# Antibody Fv designs against a Bacillus group-specific protein

The starting design is an antibody Fv that sits across several strands and loops of a group-specific protein from Bacillus. Every structure and outcome here is computed, and each verdict rests on a model's assessment of the interface rather than an experiment.

Target: MRVFFRSESGELILDSKNEDVASLMAVLRETNSIKIGLFNYDVKKYKLEYYRHPKNEEPEKELNIILERNYNDQ

Starting design: VH: QVQLTESGPGLVAPSQSLSITCTVSGFKSKKNDLHWVRQPPGKGLEWLVVIFYKGKANYNSALKSRLSISKDNSKSQVFLKMNSLQTDDTAMYYCARDDTMQYWGQGTTLTVSS VL: DIELTQSPATLSVTPGDSVSLSCRASQSVGQLLHWYQQKSHESPRLLIKYASNLVSGIPSRFSGSGSGTDFTLSINSVETEDFGMYFCQQFGTNSITFGGGTKLEIK

Predicted structure:
């Protein structure tokens, strides 16, 4: 499943293909934060999007994680 | 209306120290990340340091021993010191704001010459 | 530190041409790469953030693509105000680096 990290305005910051999304979600739900490069971010919300490609019989899923800059830890 | 303004000595002798200030105005929030970047005449950009809102800093590792950064949040000012200046430290010095470096000052020229 | 190699060093074009500028990273930076324009006697101007996101107010003839180690800035139909220097910048590690730049000049 693809995981997308986005700004509040929807700009893509980072994406990754992650085969262990349950572990990723468990960590993010506990910490509510991520460091990307030099900068700390808080998770604002999670959006699971579920869609079907016309060429694929199996549905596709993507996780969108909305981030906000966290100034308090740096 | 948003403005970053660098100020510094202009001309400094070799072996002396640089002290330059970035003054920030016109932003709704005082919370920000602030960078210093320099550009020698006719050359590219070199990142020097970022200072975060709470005062932690990450420095360019090649220059770390000569740099120190501090800030006064109440005055919206950031201060850069660079020691042991040499002629190859001659450059335009810019401050830039936020995690994407979207906002830049006009720069201040430093010339290191005897 | 991650080195960014920009090519070509100089690109000479006629207004109306479409061009592509290359930036290559010595190791993967994901999408953590920005593009800047710097005109003569001006400060750098952010064009593209996170490899592909056009900054508000930048003309739509600018676009960015790539991820990992290979990145491209494209200008569709160069205008006279586009001449100047272009820099890529990465922040995929604890330090920030810029590429050496590409000069876009009139032929």
């Amino acid at each position: 499943m693809r995981v997308f990290f986005r700004s509040e305005s929807g700009e893509l910051i980072l994406d990754s293909k992650n085969e262990d999304v349950a572990s990723l979600m468990a960590v993010l739900r506990e910490t509510n934060s991520i460091k990307i490069g030099l900068f700390n971010y808080d998770v604002k919300k999670y959006k699971l999007e579920y869609y079907r490609h016309p060429k694929n019989e199996e549905p596709e899923k993507e996780l969108n994680i909305i981030l906000e800059r966290n100034y308090n830890d740096q | 209306q948003v403005q970053l303004t660098e100020s510094g000595p202009g001309l400094v002798a070799p072996s002396q120290s640089l002290s330059i200030t970035c003054t920030v105005s016109g932003f709704k929030s005082k919370k920000n990340d602030l960078h210093w970047v320099r550009q020698p005449p006719g050359k590219g950009l070199e990142w020097l340091v970022v200072i975060f809102y709470k005062g932690k800093a990450n420095y360019n590792s090649a220059l770390k021993s000569r740099l120190s950064i501090s800030k006064d949040n109440s005055k919206s000012q950031v201060f850069l010191k660079m020691n042991s200046l040499q002629t190859d430290d001659t450059a335009m010095y810019y401050c830039a704001r936020d995690d994407t470096m979207q906002y830049w000052g006009q720069g201040t020229t430093l010339t290191v010459s005897s | 530190d991650i080195e960014l190699t920009q090519s070509p060093a100089t690109l000479s074009v006629t207004p109306g041409d479409s061009v592509s500028l290359s930036c290559r990273a010595s190791q993967s930076v994901g999408q953590l790469l920005h593009w800047y324009q710097q005109k003569s006697h001006e400060s750098p101007r952010l064009l593209i953030k996170y490899a592909s996101n056009l900054v508000s107010g930048i003309p739509s003839r600018f676009s960015g693509s790539g991820s990992g180690t290979d990145f491209t800035l494209s200008i569709n139909s160069v205008e006279t105000e586009d001449f100047g220097m272009y820099f890529c910048q990465q922040f995929g590690t604890n330090s920030i680096t810029f590429g050496g730049g590409t000069k876009l000049e009139i032929k």

Numbering is sequential along each chain. Antibody residues carry VH or VL, and unprefixed residues belong to the target.

The heavy chain covers the target's C-terminal stretch, Y71 to Q74, and VH D33 forms a salt bridge with R69. The light chain lies along E11 to D15. Between them, both chains pack against L38 and F39. This design is the current lead until another outperforms it.

## VH K54E and VL K49N

With VH K54E and VL K49N, computed binding goes down. In CDR-H2, the glutamate still touches Q74 but loses the lysine's backbone hydrogen bond to it and the packing on N72. In the framework, VL N49 offers E11 a hydrogen bond in place of a salt bridge. Removing positive charge near acidic target residues may be the cost, though either mutation could be responsible.

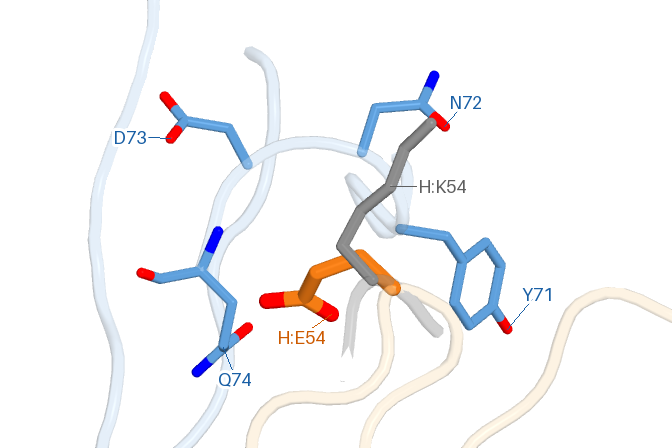
VH K54E near Y71, N72, D73 and Q74, with the old side chain gray, the new one orange and the target's residues blue. Here and below, any dashes link polar atoms that lie close in one sampled model; the text goes by what most predictions agree on, which may be fewer bonds.

## VH G55A and VL I96L

VH G55A with VL I96L leaves the prediction about level. VH position 55 only grazes Q74 either way. In CDR-L3, leucine packs on L38 as isoleucine does, consistent with their similar size and hydrophobicity.

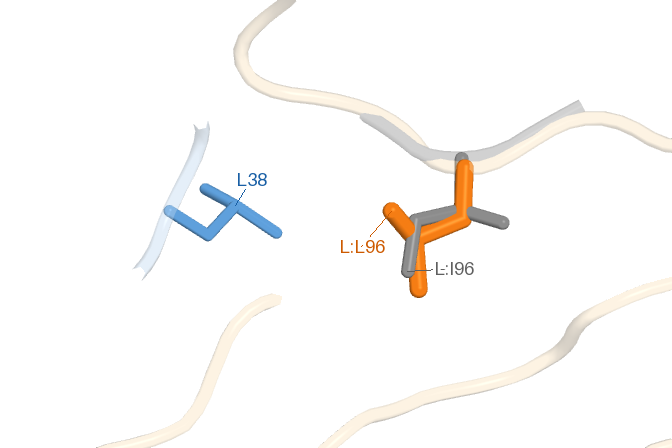
VL I96L beside the target's L38.

## VH N32Y, K54R, D99E and Q102E

Combining VH N32Y, K54R, D99E and Q102E makes little difference to computed binding. The arginine preserves the lysine's contacts, while VH positions 32 and 102 stay peripheral. In CDR-H3, the longer VH E99 reaches R69 for a salt bridge. VL K49 and VL Y50 lose some packing on E11 and L12, which may offset that gain.

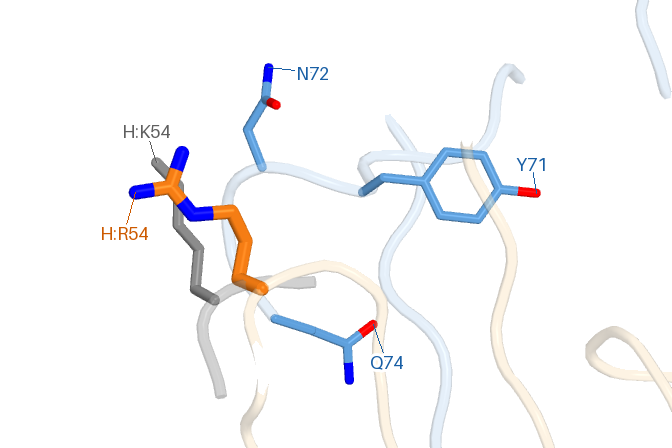
VH K54R with Y71, N72 and Q74.

## VH N32Y and VL G92V

The design carrying VH N32Y and VL G92V ties with the current lead in the prediction. These positions, in CDR-H1 and CDR-L3, only brush Y71 and G37 respectively, and larger side chains bring them no firmer contact.

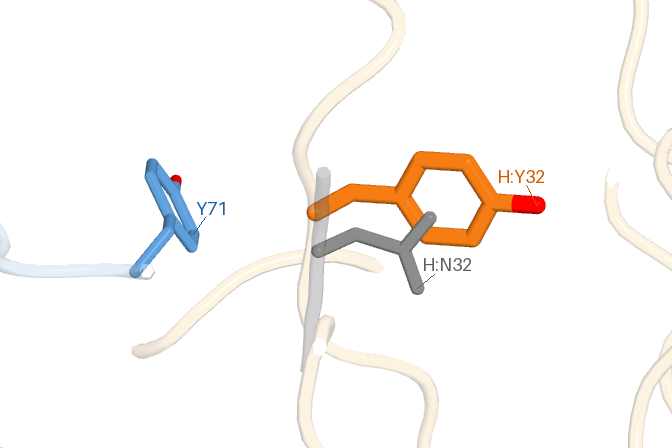
VH N32Y near the target's Y71.

## VL Q31F and T93L

Computed binding holds steady with VL Q31F and T93L. In CDR-L1, phenylalanine gives up the glutamine's hydrogen bonds to D15 and packs on L14 and D15 instead, apparently an even trade. VL L93 remains at the fringe of G37 and L38.

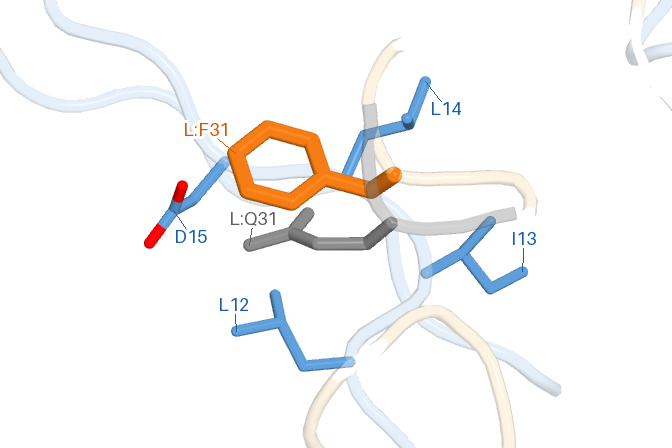
VL Q31F alongside L12, I13, L14 and D15.

## VL T93S and S95R

VL T93S and S95R come out about even in the prediction. Both CDR-L3 positions skim the loop around L38 before and after. VL Q31 loses its hydrogen bond to the D15 side chain without evident cost.

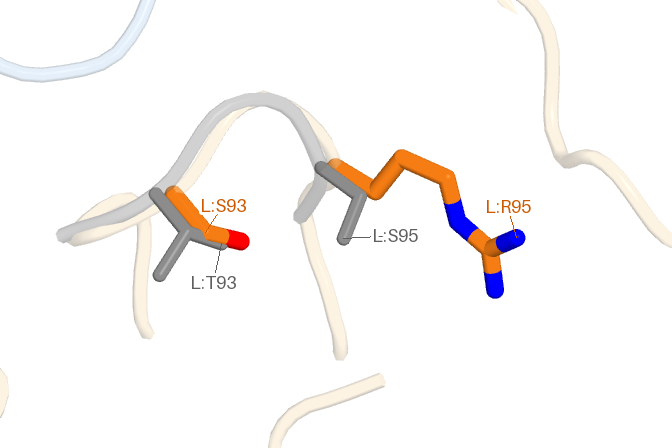
VL T93S and S95R, with no target residue close enough to be drawn.

## VH D99E and VL T93F

With VH D99E and VL T93F, computed binding goes up, and this design becomes the current lead. VH E99 keeps the packing on F39 and exchanges a hydrogen bond to Y41 for packing and a salt bridge with R69. VL F93 hardly meets the target. Glutamate's extra reach is a plausible explanation, but the same mutation brought no net gain in its earlier combination, so the credit is uncertain.

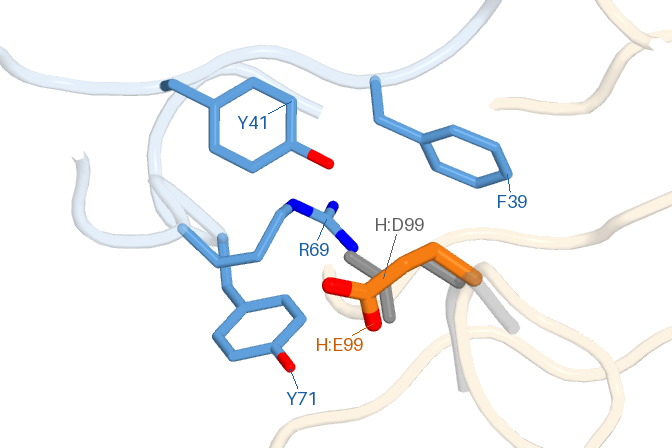
VH D99E among F39, Y41, R69 and Y71.

## VH L34V and VL Q31N

Adding VH L34V and VL Q31N leaves computed binding essentially unchanged. VH position 34 has no lasting target contact. The shorter VL N31 drops the bonds to D15, instead bonding to the I13 backbone and packing on L14, so this strand seems to accept different arrangements.

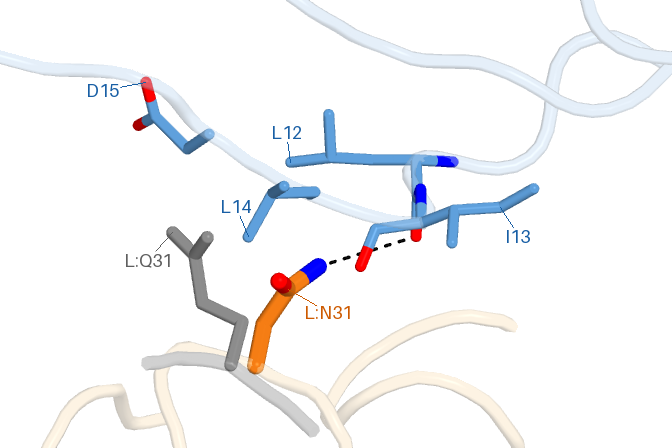
VL Q31N next to L12, I13, L14 and D15.

## VH K56S and VL F93G

VH K56S with VL F93G finishes level in the prediction. Serine loses the lysine's hydrogen bond to the D73 backbone and most of its contact with Q74. Some heavy-chain packing on L38 and the salt bridge from VH E99 to R69 also disappear. The contacts do not explain the tie, but neither that bridge nor the VL F93 ring looks essential.

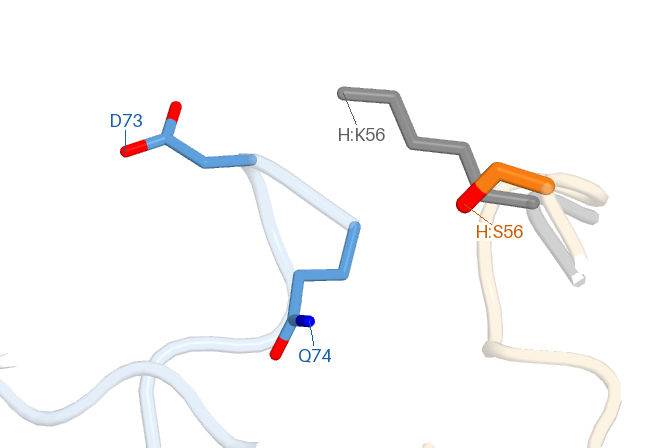
VH K56S near D73 and Q74.

## VH E99S and VL N53F

The design with VH E99S and VL N53F comes out behind in the prediction. Serine still touches F39 but no longer reaches R69. In CDR-L2, phenylalanine packs on E11 and cannot make the asparagine's hydrogen bond to the L12 backbone. VH K56 also loses its bond to D73. The lost polar contacts probably matter, though their shares cannot be separated.

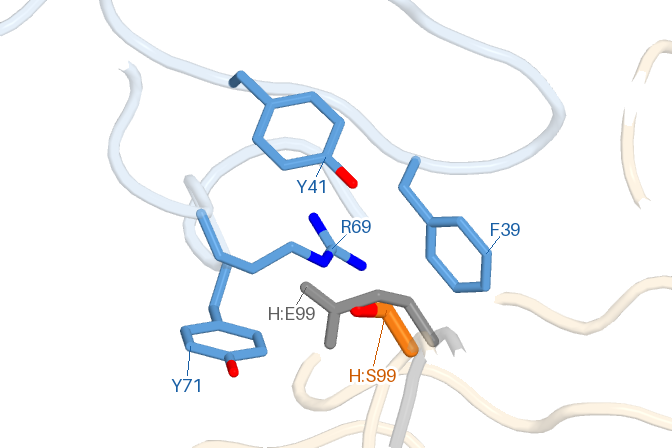
VH E99S with F39, Y41, R69 and Y71.

## VL Y50K and N53D

Computed binding goes down with VL Y50K and N53D. The lysine still packs on L12 and I13, though without an aromatic face. The aspartate loses the hydrogen bond to the L12 backbone and puts a negative charge near E11, where repulsion is likely. Both replacements of VL N53 lose that bond and accompany a decline, although neither is tested alone.

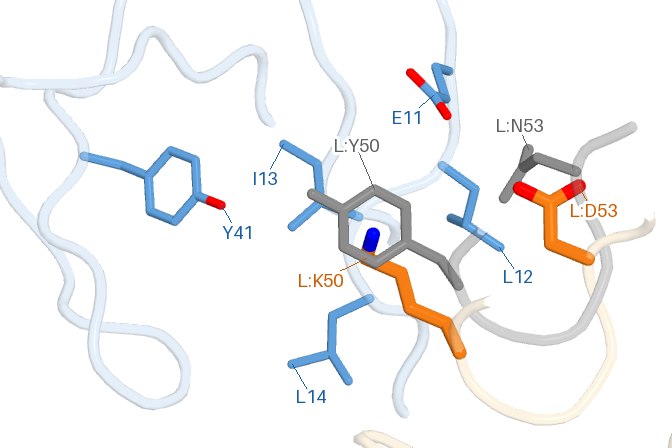
VL Y50K and N53D facing E11, L12, I13, L14 and Y41.

## VH Y53R and VL F93M

VH Y53R and VL F93M produce no clear shift in computed binding. In CDR-H2, arginine packs on Y71 as tyrosine does, perhaps because its flat guanidinium group also suits a ring. VL M93 stays marginal.

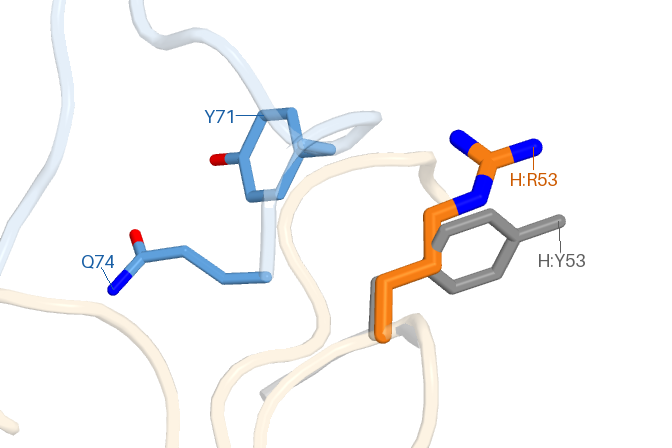
VH Y53R near Y71 and Q74.

## VH K56N with VL G30L, F91H and N94D

Together, VH K56N and VL G30L, F91H and N94D come out ahead in the prediction and become the current lead. VL L30 packs on L14, which glycine scarcely reaches, and VL D94 gains a salt bridge with K35. VL H91 keeps the packing on F39, while its backbone and that of VL F93 now hydrogen-bond to the L38 backbone. VH N56 loses the bond to D73, and VH K54 lets go of Q74. The light-chain gains appear to outweigh these losses, but no mutation is isolated.

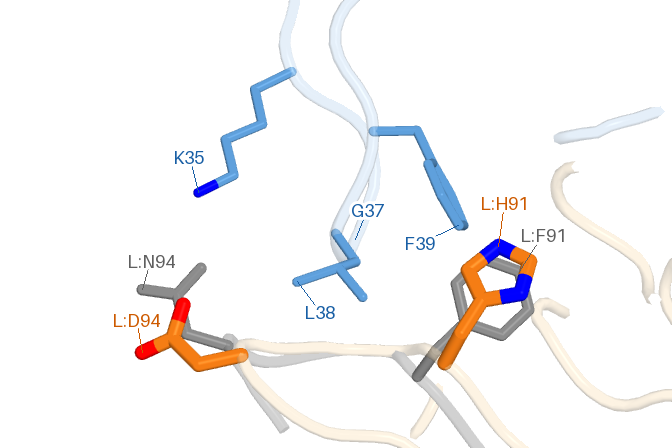
VL F91H and N94D against K35, G37, L38 and F39.

## VL H91E and D94N

With VL H91E and D94N, computed binding stays about the same. The K35 salt bridge and the backbone bonds to L38 vanish, while VL E91 still packs on F39 and VL Y50 gains a hydrogen bond to Y41. The lost contacts therefore seem dispensable, which hints that VL G30L or VH K56N contributed to the previous gain.

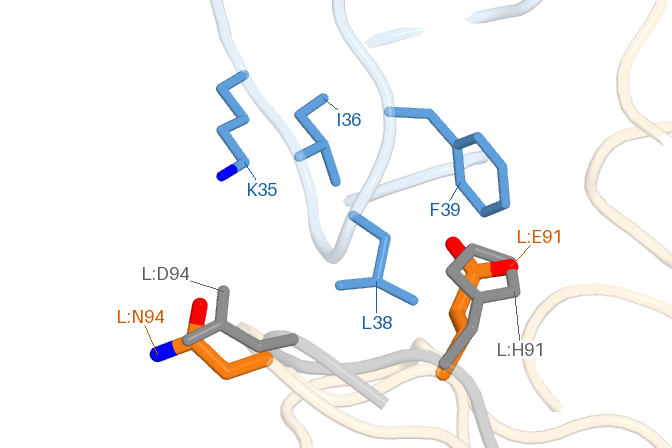
VL H91E and D94N near K35, I36, L38 and F39.

## VH Y53F and VL I96Y

VH Y53F and VL I96Y put the design behind the current lead in the prediction. VH F53 still packs on Y71. VL Y96 touches F39 as well as L38, but VH N58 and VL H91 lose their contacts with L38, and VH N56 leaves Q74. Since leucine is tolerated at VL position 96, the larger ring may crowd the center, though the hydroxyl removed from VH Y53 could also matter.

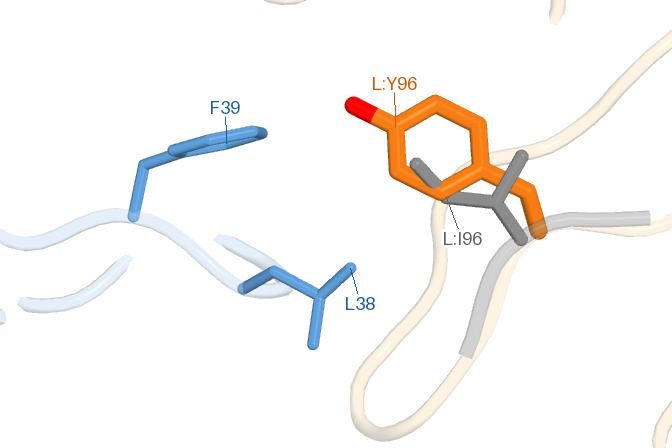
VL I96Y against L38 and F39.

## VL Q31R and F93S

VL Q31R with F93S makes computed binding go up, and both mutations are carried forward. Where glutamine touches L14 and bonds to the D15 backbone, arginine lies along L12, I13 and L14 and forms a salt bridge with D15. VL S93 loses the backbone bond to L38. Arginine is the likelier source of the gain, since it adds a complementary charge that phenylalanine and asparagine lack, but it is not tested alone.

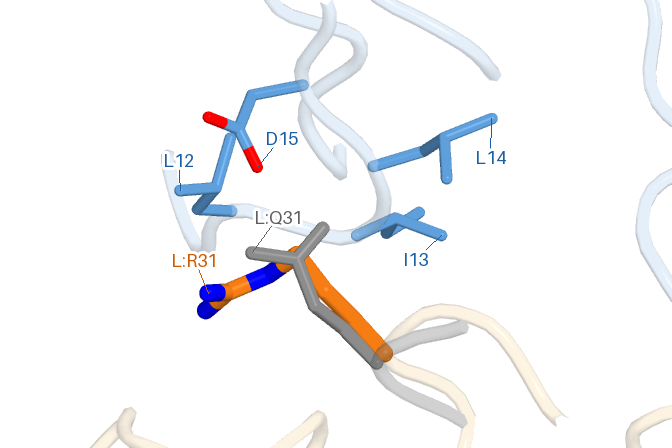
VL Q31R along L12, I13, L14 and D15.

## The resulting design

This last design is the best overall, far ahead of the start in the prediction and with a confidently modelled interface. It carries VH K56N and D99E, and VL G30L, Q31R, F91H, T93S and N94D.

Final design: VH: QVQLTESGPGLVAPSQSLSITCTVSGFKSKKNDLHWVRQPPGKGLEWLVVIFYKGNANYNSALKSRLSISKDNSKSQVFLKMNSLQTDDTAMYYCARDETMQYWGQGTTLTVSS VL: DIELTQSPATLSVTPGDSVSLSCRASQSVLRLLHWYQQKSHESPRLLIKYASNLVSGIPSRFSGSGSGTDFTLSINSVETEDFGMYFCQQHGSDSITFGGGTKLEIK

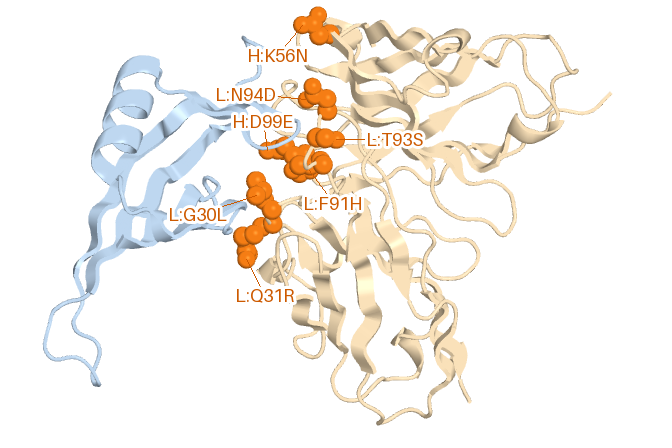
The whole final complex, with the target pale blue, the binder pale orange and side chains that differ from the start as orange spheres.

## What the predictions favor

At the center, the predictions favor close packing around L38 and F39, supplied by VH F52, VH N58, VL H91 and a medium-sized aliphatic residue at VL position 96. Y71 accepts tyrosine or arginine at VH position 53.

Along E11 to D15, they favor packing combined with positive charge: VL L30 on L14, VL Y50 on I13, VL R31 at D15 and VL K49 at E11, with VL N53 bonding to the L12 backbone.

Acidic residues suit the surroundings of R69 and K35. VH D33 bridges to R69 in both the starting and final designs. VH E99 is retained, but in the final model it only packs on F39, and the bridge from VL D94 to K35 appears optional. VL position 93 tolerates side chains of many sizes.

The changes to avoid, each seen only in a paired mutation, are acids at VH position 54 or VL position 53, loss of VL K49 or VL N53, lysine at VL position 50, serine at VH position 99 and a bulky ring at VL position 96.